# Editing a nanobody against a Treponema minor capsid protein

The binder covered a patch of the Treponema minor capsid protein where a lysine-rich helix ran into a loop bearing an aspartate and a leucine. It was a nanobody, and it reached this surface mainly through its CDR2 and CDR3 loops.

Target sequence (possibly a single domain): MKGIAKLVNSYLKKKLDLTIYNDVFADDKAGATDIICRYDPSEAAERRFIDGTRRVEEQLSFYCRSPDATQARDTLDDIIKTLDNHHILQIDDDRLICQCEAVTLPQFVDMSDSGKTTYTCTVKIIYRE

Starting nanobody, the initial lead: QVQLVESGGGLVQAGGSLRLSCAASGRTDDTNAMGWFRQAPGKEREFVAAISLRRGNTYYADSVKGRFTISRDNAKNTVYLQMNSLKPEDTAVYYCAAKEFVDILYEPEAYEYWGQGTQVTVSS

Predicted structure:
Amino acid sequence: MKGIAKLVNSYLKKKLDLTIYNDVFADDKAGATDIICRYDPSEAAERRFIDGTRRVEEQLSFYCRSPDATQARDTLDDIIKTLDNHHILQIDDDRLICQCEAVTLPQFVDMSDSGKTTYTCTVKIIYRE
Amino acid sequence: QVQLVESGGGLVQAGGSLRLSCAASGRTDDTNAMGWFRQAPGKEREFVAAISLRRGNTYYADSVKGRFTISRDNAKNTVYLQMNSLKPEDTAVYYCAAKEFVDILYEPEAYEYWGQGTQVTVSS
């Protein structure tokens, strides 16, 4: 589904006040905690039912970079807990009824030379269309 | 069910300071924004300040910017309002409020839970 990351990130902005950018981290401001979201279309799956509807699974990965490793992990944990279970995601006329679940819990990625730690998690978005 | 309890109100001279506290209890897991509103006699309840509990972003009414500071404790269940350079027009009952979403922060009708209020009186 086009714009699934936009729908999910808009919900997280409204619910948790998280600003999430796509694909790459921007400039590394001192002391800042940054979050990005990556959509991987190669992880998408679908199954068609006899009634002509289909079950679609898509995956989003979140990366949180922070000078405070606990804050990086907790931010991703908040995302996972907030997305868990059923949702109605909507921006204007774009609407999605879905189920979300964790594929991976927060895991360490790397530490930058400036001392910031990056963690990642992956969630699955399941819907019918 | 979330319960909110304000404290710290009182009488203070113009130019003085007060610190208000709001303790949240009960099922606070789904509460993501807390704020302060105030209501002077004969006036409608007006927005003062709000904070996103997970991120710590702060939001202020223009009339209090630079004088008031909203903050939260580490457990994210107590919110504070530091009020400096108080003026007689700050006299009001101050209410703590909480809501699930960190949007529509300036509208009292968008807040789901309310405290009983604490009186702040600023004398000339």
């Amino acid at each position: 589904m086009k714009g699934i990351a936009k729908l999910v990130n808009s919900y997280l902005k409204k619910k948790l006040d998280l600003t999430i950018y796509n694909d790459v981290f921007a400039d590394d401001k001192a002391g800042a905690t940054d979050i990005i979201c990556r959509y991987d279309p190669s992880e998408a799956a679908e199954r068609r039912f006899i009634d002509g509807t289909r079950r679609v699974e898509e995956q989003l990965s979140f990366y949180c970079r922070s000078p405070d490793a606990t804050q990086a992990r907790d931010t991703l944990d908040d995302i996972i807990k907030t997305l868990d279970n059923h949702h109605i995601l909507q921006i204007d006329d774009d609407r999605l009824i879905c189920q979300c679940e964790a594929v991976t819990l927060p895991q360490f990625v790397d530490m930058s030379d400036s001392g910031k730690t990056t963690y990642t998690c992956t969630v699955k978005i399941i819907y019918r269309e | 069910q979330v319960q909110l309890v304000e404290s710290g109100g009182g009488l203070v001279q113009a130019g003085g300071s007060l610190r208000l506290s709001c303790a949240a209890s009960g099922r606070t897991d789904d509460t993501n924004a807390m704020g302060w509103f105030r209501q002077a006699p004969g006036k409608e309840r007006e927005f003062v300040a709000a904070i996103s509990l997970r991120r710590g972003n702060t939001y202020y009414a223009d009339s209090v910017k630079g004088r008031f500071t909203i903050s939260r404790d580490n457990a994210k269940n107590t919110v504070y309002l530091q009020m400096n350079s108080l003026k007689p027009e700050d006299t009001a009952v101050y209410y703590c409020a909480a809501k699930e979403f960190v949007d529509i922060l300036y509208e009292p009708e968008a807040y789901e839970y309310w405290g009983q209020g604490t009186q702040v009186t600023v004398s000339s």

Residues were numbered sequentially along each chain. All structures and binding changes were predicted by computation, and none was checked by measurement.

## 1. V102->A/D103->N

The CDR3 pair V102->A/D103->N was computed to be unfavorable, and no reliable pose emerged. V102 had rested against target D17 and shared a backbone hydrogen bond with K14, which binder D103 only grazed. Alanine may have supported that arrangement less well, though the lost charge could also have mattered.

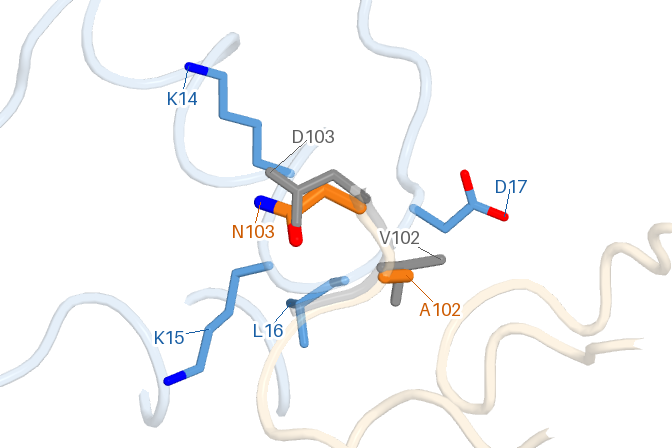
V102->A/D103->N overlaid on the earlier pose near K14 to D17, with old side chains gray, new ones orange and target residues blue. Each close-up shows one of several predicted models, with close polar atoms joined by dashes; the text follows the consensus of the predictions, so the two can differ.

## 2. R55->V/E107->R

R55->V/E107->R was computed to be strongly favorable and became the current lead. In CDR2, valine lay against target D17 and L18 as arginine had, while position 107 in CDR3 had no persistent contact before or after. A compact hydrophobic group plausibly suited the leucine, but neither edit could be credited alone.

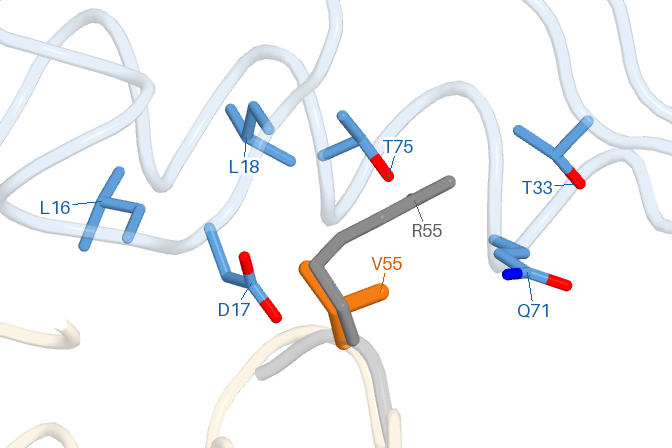
R55->V with target L16, D17 and L18.

## 3. S52->T/F101->Y

For S52->T/F101->Y, the computed effect was strongly unfavorable. The binder's S52 had hydrogen-bonded to target D17, and its F101 had nestled against Y11, K14 and K15. The added methyl or hydroxyl might have crowded either site, but the variant could not be placed reliably.

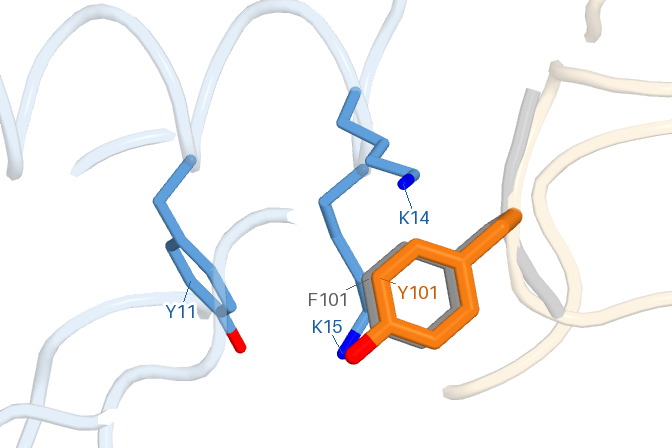
F101->Y beside target Y11, K14 and K15.

## 4. V102->Y

On its own, V102->Y was computed to be highly unfavorable, leaving the pose uncertain. Valine had fitted against target L16 and D17 while its backbone bonded to K14. A large ring was probably hard to accommodate where the two main chains came so close.

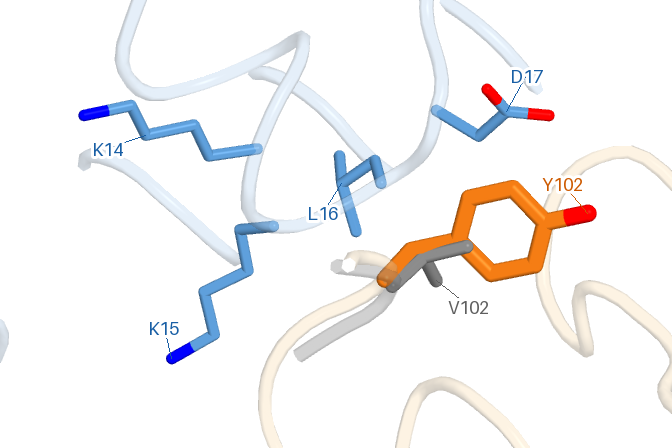
V102->Y with target K14 to D17.

## 5. F101->L

Computation rated F101->L as very unfavorable, with no dependable bound structure. Phenylalanine had offered a broad, flat face to target Y11 and the side chains of K14 and K15. Leucine kept the hydrophobicity, so the loss suggested that ring shape or size mattered.

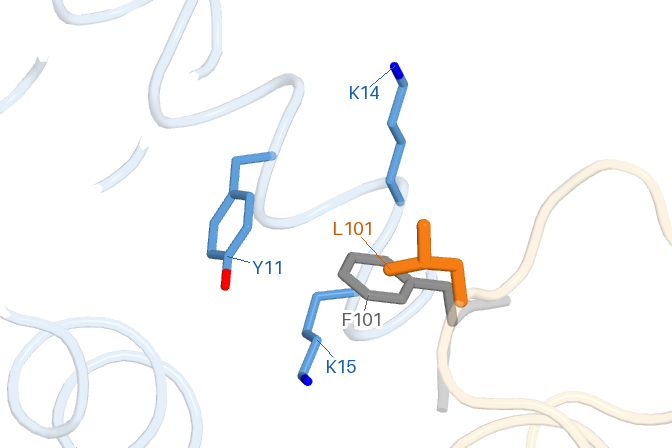
F101->L beside target Y11, K14 and K15.

## 6. V55->N/N57->S

The CDR2 edits V55->N/N57->S were computed to be strongly unfavorable and left the binder's placement unresolved. V55 had covered target D17 and L18, and N57 had hydrogen-bonded to D17. Asparagine may have been too polar beside the leucine, or serine too short to reach the aspartate.

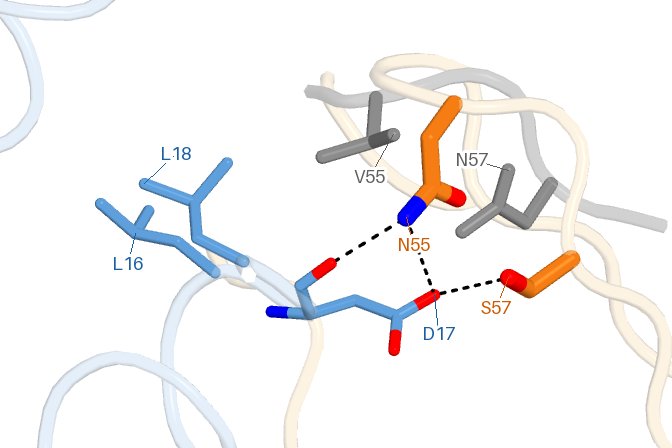
V55->N/N57->S near target L16, D17 and L18.

## 7. V55->R/L105->Y

A large unfavorable change was computed for V55->R/L105->Y, without a trustworthy pose. Binder L105 in CDR3 had made no lasting contact, whereas V55 had met target D17 and L18. Restoring arginine undid part of design 2, so the result was consistent with a preference for valine but did not isolate it.

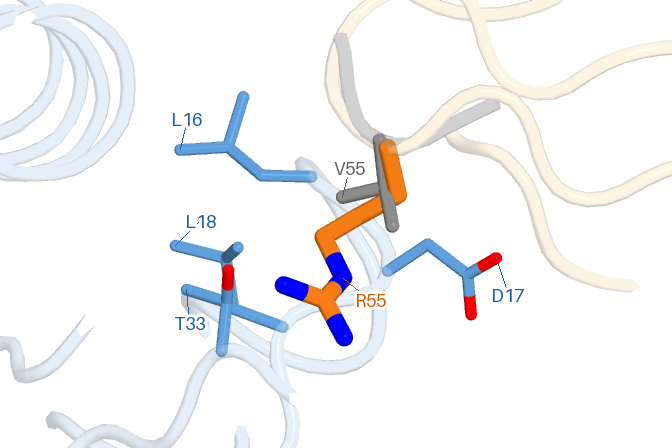
V55->R with target L16, D17, L18 and T33.

## 8. S52->F/D103->L

S52->F/D103->L came out as highly unfavorable in the computation, and its binding position was unclear. Phenylalanine removed the hydroxyl that had bonded to target D17 and probably crowded that carboxylate. Leucine also removed a negative charge near target K14.

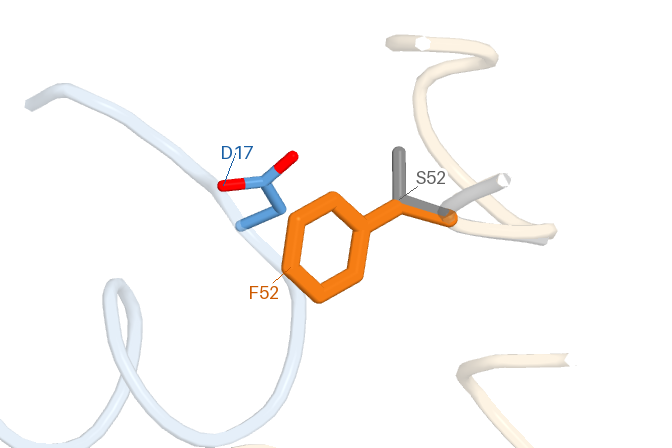
S52->F overlaid on the earlier pose at target D17.

## 9. S52->L/F101->Y

Combining S52->L/F101->Y was computed to be very unfavorable, with no convincing complex. Leucine could not replace serine's hydrogen bond to target D17, and tyrosine added a polar tip to the ring beside Y11, K14 and K15. As in design 3, the two positions could not be judged separately.

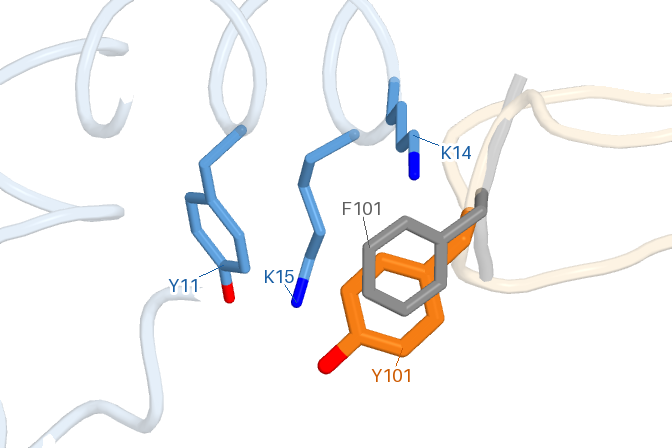
F101->Y overlaid on the earlier pose by target Y11, K14 and K15.

## 10. R54->K/Y59->E

R54->K/Y59->E, both in CDR2, was computed to be roughly neutral, and the current lead stayed. Arginine had only brushed target L16 and D78, whereas lysine settled against both and formed a salt bridge with D78. Binder N32 also gained a hydrogen bond to the K15 backbone. However, glutamate lost tyrosine's bond to D17, and binder V55 left L18. Gains and losses may have cancelled.

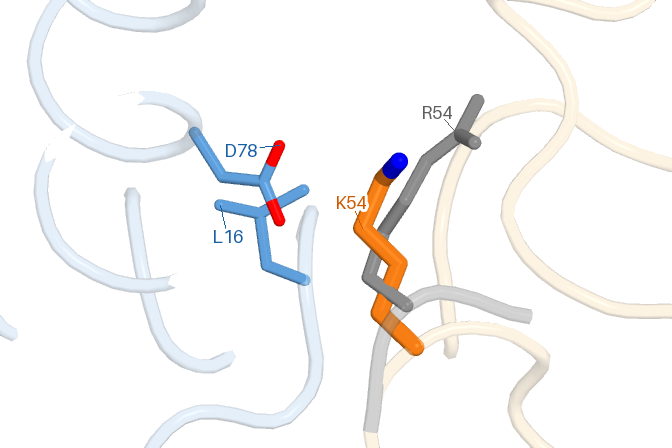
R54->K with target L16 and D78.

## 11. S52->T/N57->P

The computed outcome of S52->T/N57->P was strongly unfavorable, and no pose could be trusted. Both original side chains had hydrogen-bonded to target D17. Proline could not donate such a bond and may have distorted CDR2, while threonine kept a hydroxyl but added bulk.

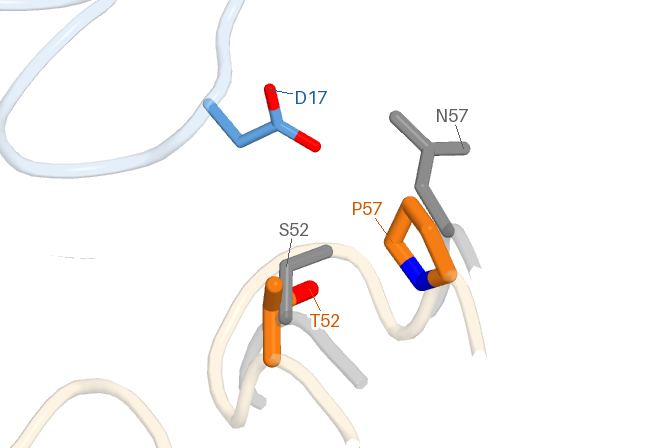
S52->T/N57->P around target D17.

## 12. D103->E/L105->Y

D103->E/L105->Y was computed to be favorable and took over as the current lead. Where aspartate had scarcely reached target K14, glutamate lay against it and formed a backbone-to-backbone hydrogen bond. Binder V102 gained a similar bond with K15, while Y105 made no steady contact. CDR3 seemed better seated on the helix end, although either edit might have been responsible.

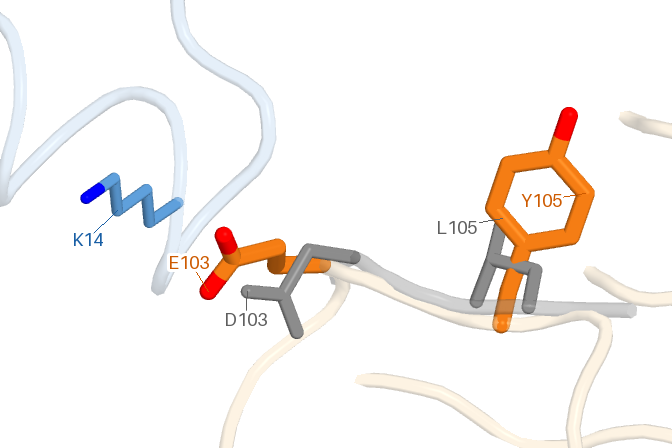
D103->E/L105->Y near target K14.

## 13. S52->A/F101->H

With S52->A/F101->H, the change was computed to be highly unfavorable. Alanine still touched target D17 but lost the hydrogen bond. The smaller, more polar histidine kept K15 but gave up Y11 and K14. A new contact between binder R54 and target D78 apparently did not compensate.

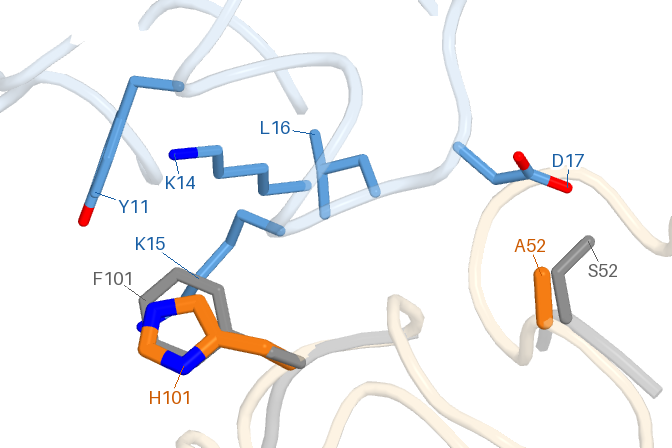
S52->A/F101->H with target Y11 and K14 to D17.

## 14. N57->I/F101->G

N57->I/F101->G was computed to be very unfavorable, and the complex was poorly defined. Isoleucine lacked the amide that had bonded to target D17, and glycine left no side chain to cover Y11, K14 and K15. Either loss could have loosened the interface.

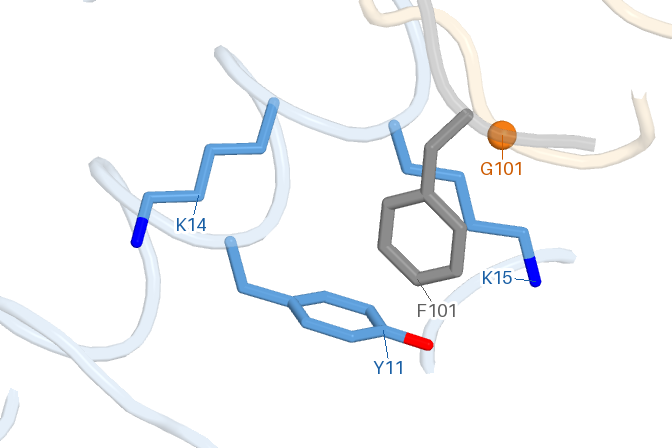
F101->G overlaid on the earlier pose by target Y11, K14 and K15.

## 15. N57->Q/Y59->F

For N57->Q/Y59->F, a strongly unfavorable shift was computed, with no settled pose. N57 and Y59 had both hydrogen-bonded to target D17. Since design 10 had lost the Y59 bond without a net cost, the longer amide at 57 was a plausible cause, though it was not tested alone.

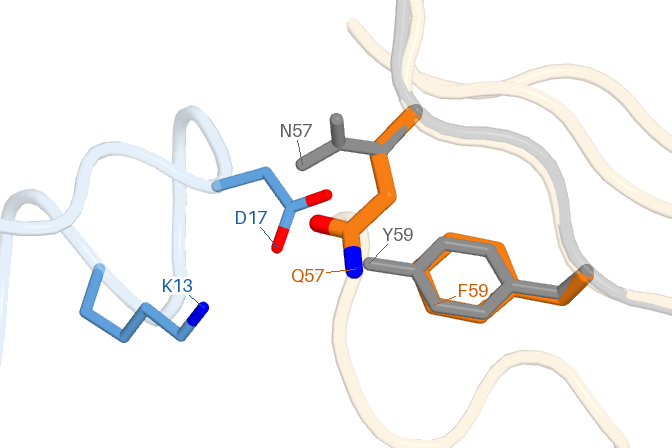
N57->Q/Y59->F overlaid on the earlier pose near target K13 and D17.

## 16. I104->G

The CDR3 edit I104->G was computed to be favorable, making this design the current lead. Neither residue held a contact with the target, yet binder R54 now rested on target D78, and binder V102 on K15. Glycine's backbone freedom may have let the loop settle more closely.

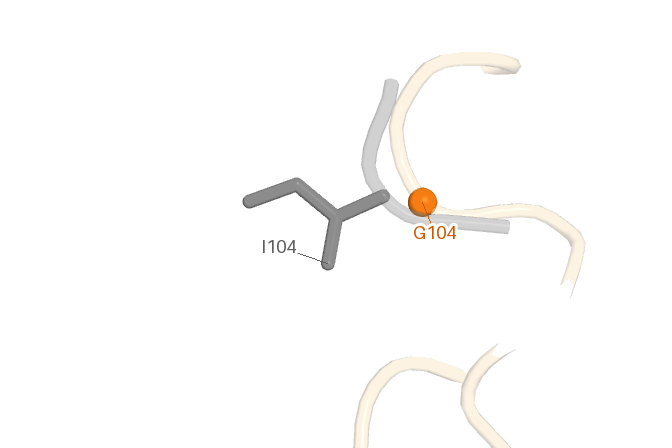
I104->G, with no target residue close enough to draw.

## 17. R54->F

R54->F was computed to be unfavorable. Arginine had lain against target D78, while phenylalanine touched L18 and T75 as well, and binder V102 lost its side-chain contact with K15. The wider footprint may not have repaid that loss or the removal of a positive charge beside an aspartate.

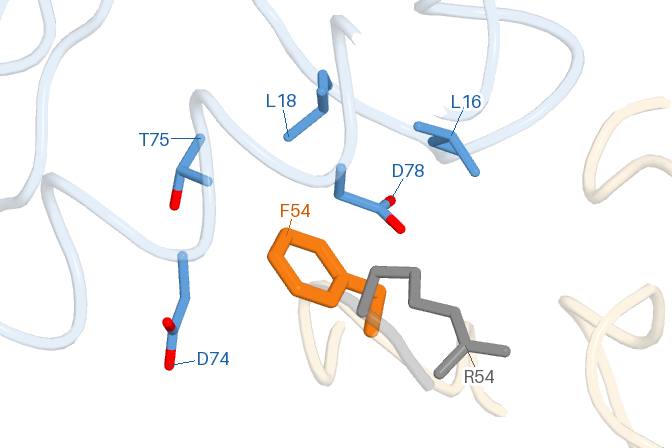
R54->F among target L16, L18, D74, T75 and D78.

## The final design

Design 16 was the best overall, carrying R55->V/D103->E/I104->G/L105->Y/E107->R. It was computed to be far more favorable than the start, with a confidently modelled interface.

Final sequence: QVQLVESGGGLVQAGGSLRLSCAASGRTDDTNAMGWFRQAPGKEREFVAAISLRVGNTYYADSVKGRFTISRDNAKNTVYLQMNSLKPEDTAVYYCAAKEFVEGYYRPEAYEYWGQGTQVTVSS

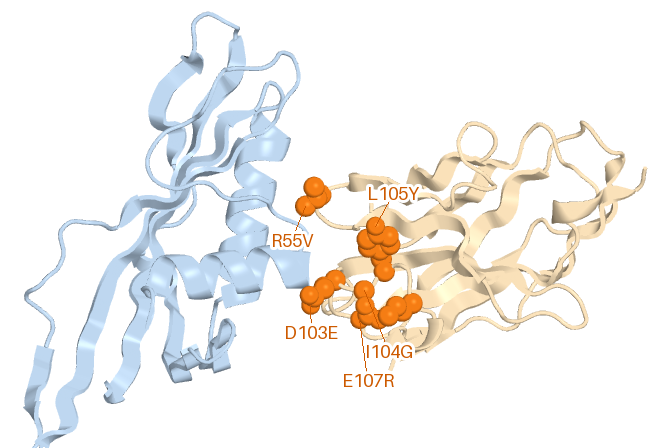
The final complex, with the target pale blue, the binder pale orange and changed side chains as orange spheres.

## What the predictions favored

At the target loop, the predictions favored surrounding D17 with hydrogen-bond donors from binder S52, N57 and Y59, with compact V55 against L18. Every design altering 52 or 57 fared much worse, though always with a second edit. Y59 appeared more negotiable. Near target D78, arginine or possibly lysine at binder position 54 seemed preferable to phenylalanine.

On the target helix, they favored binder F101 across Y11, K14 and K15, with E100 forming a salt bridge to K15. Modestly sized V102 and neighboring E103 supplied backbone hydrogen bonds to the helix end, helped perhaps by glycine at 104. Y105 and R107 were retained without a demonstrated role of their own.

The clearest changes to avoid, each tested alone, were leucine at 101, tyrosine at 102 and, less severely, phenylalanine at 54.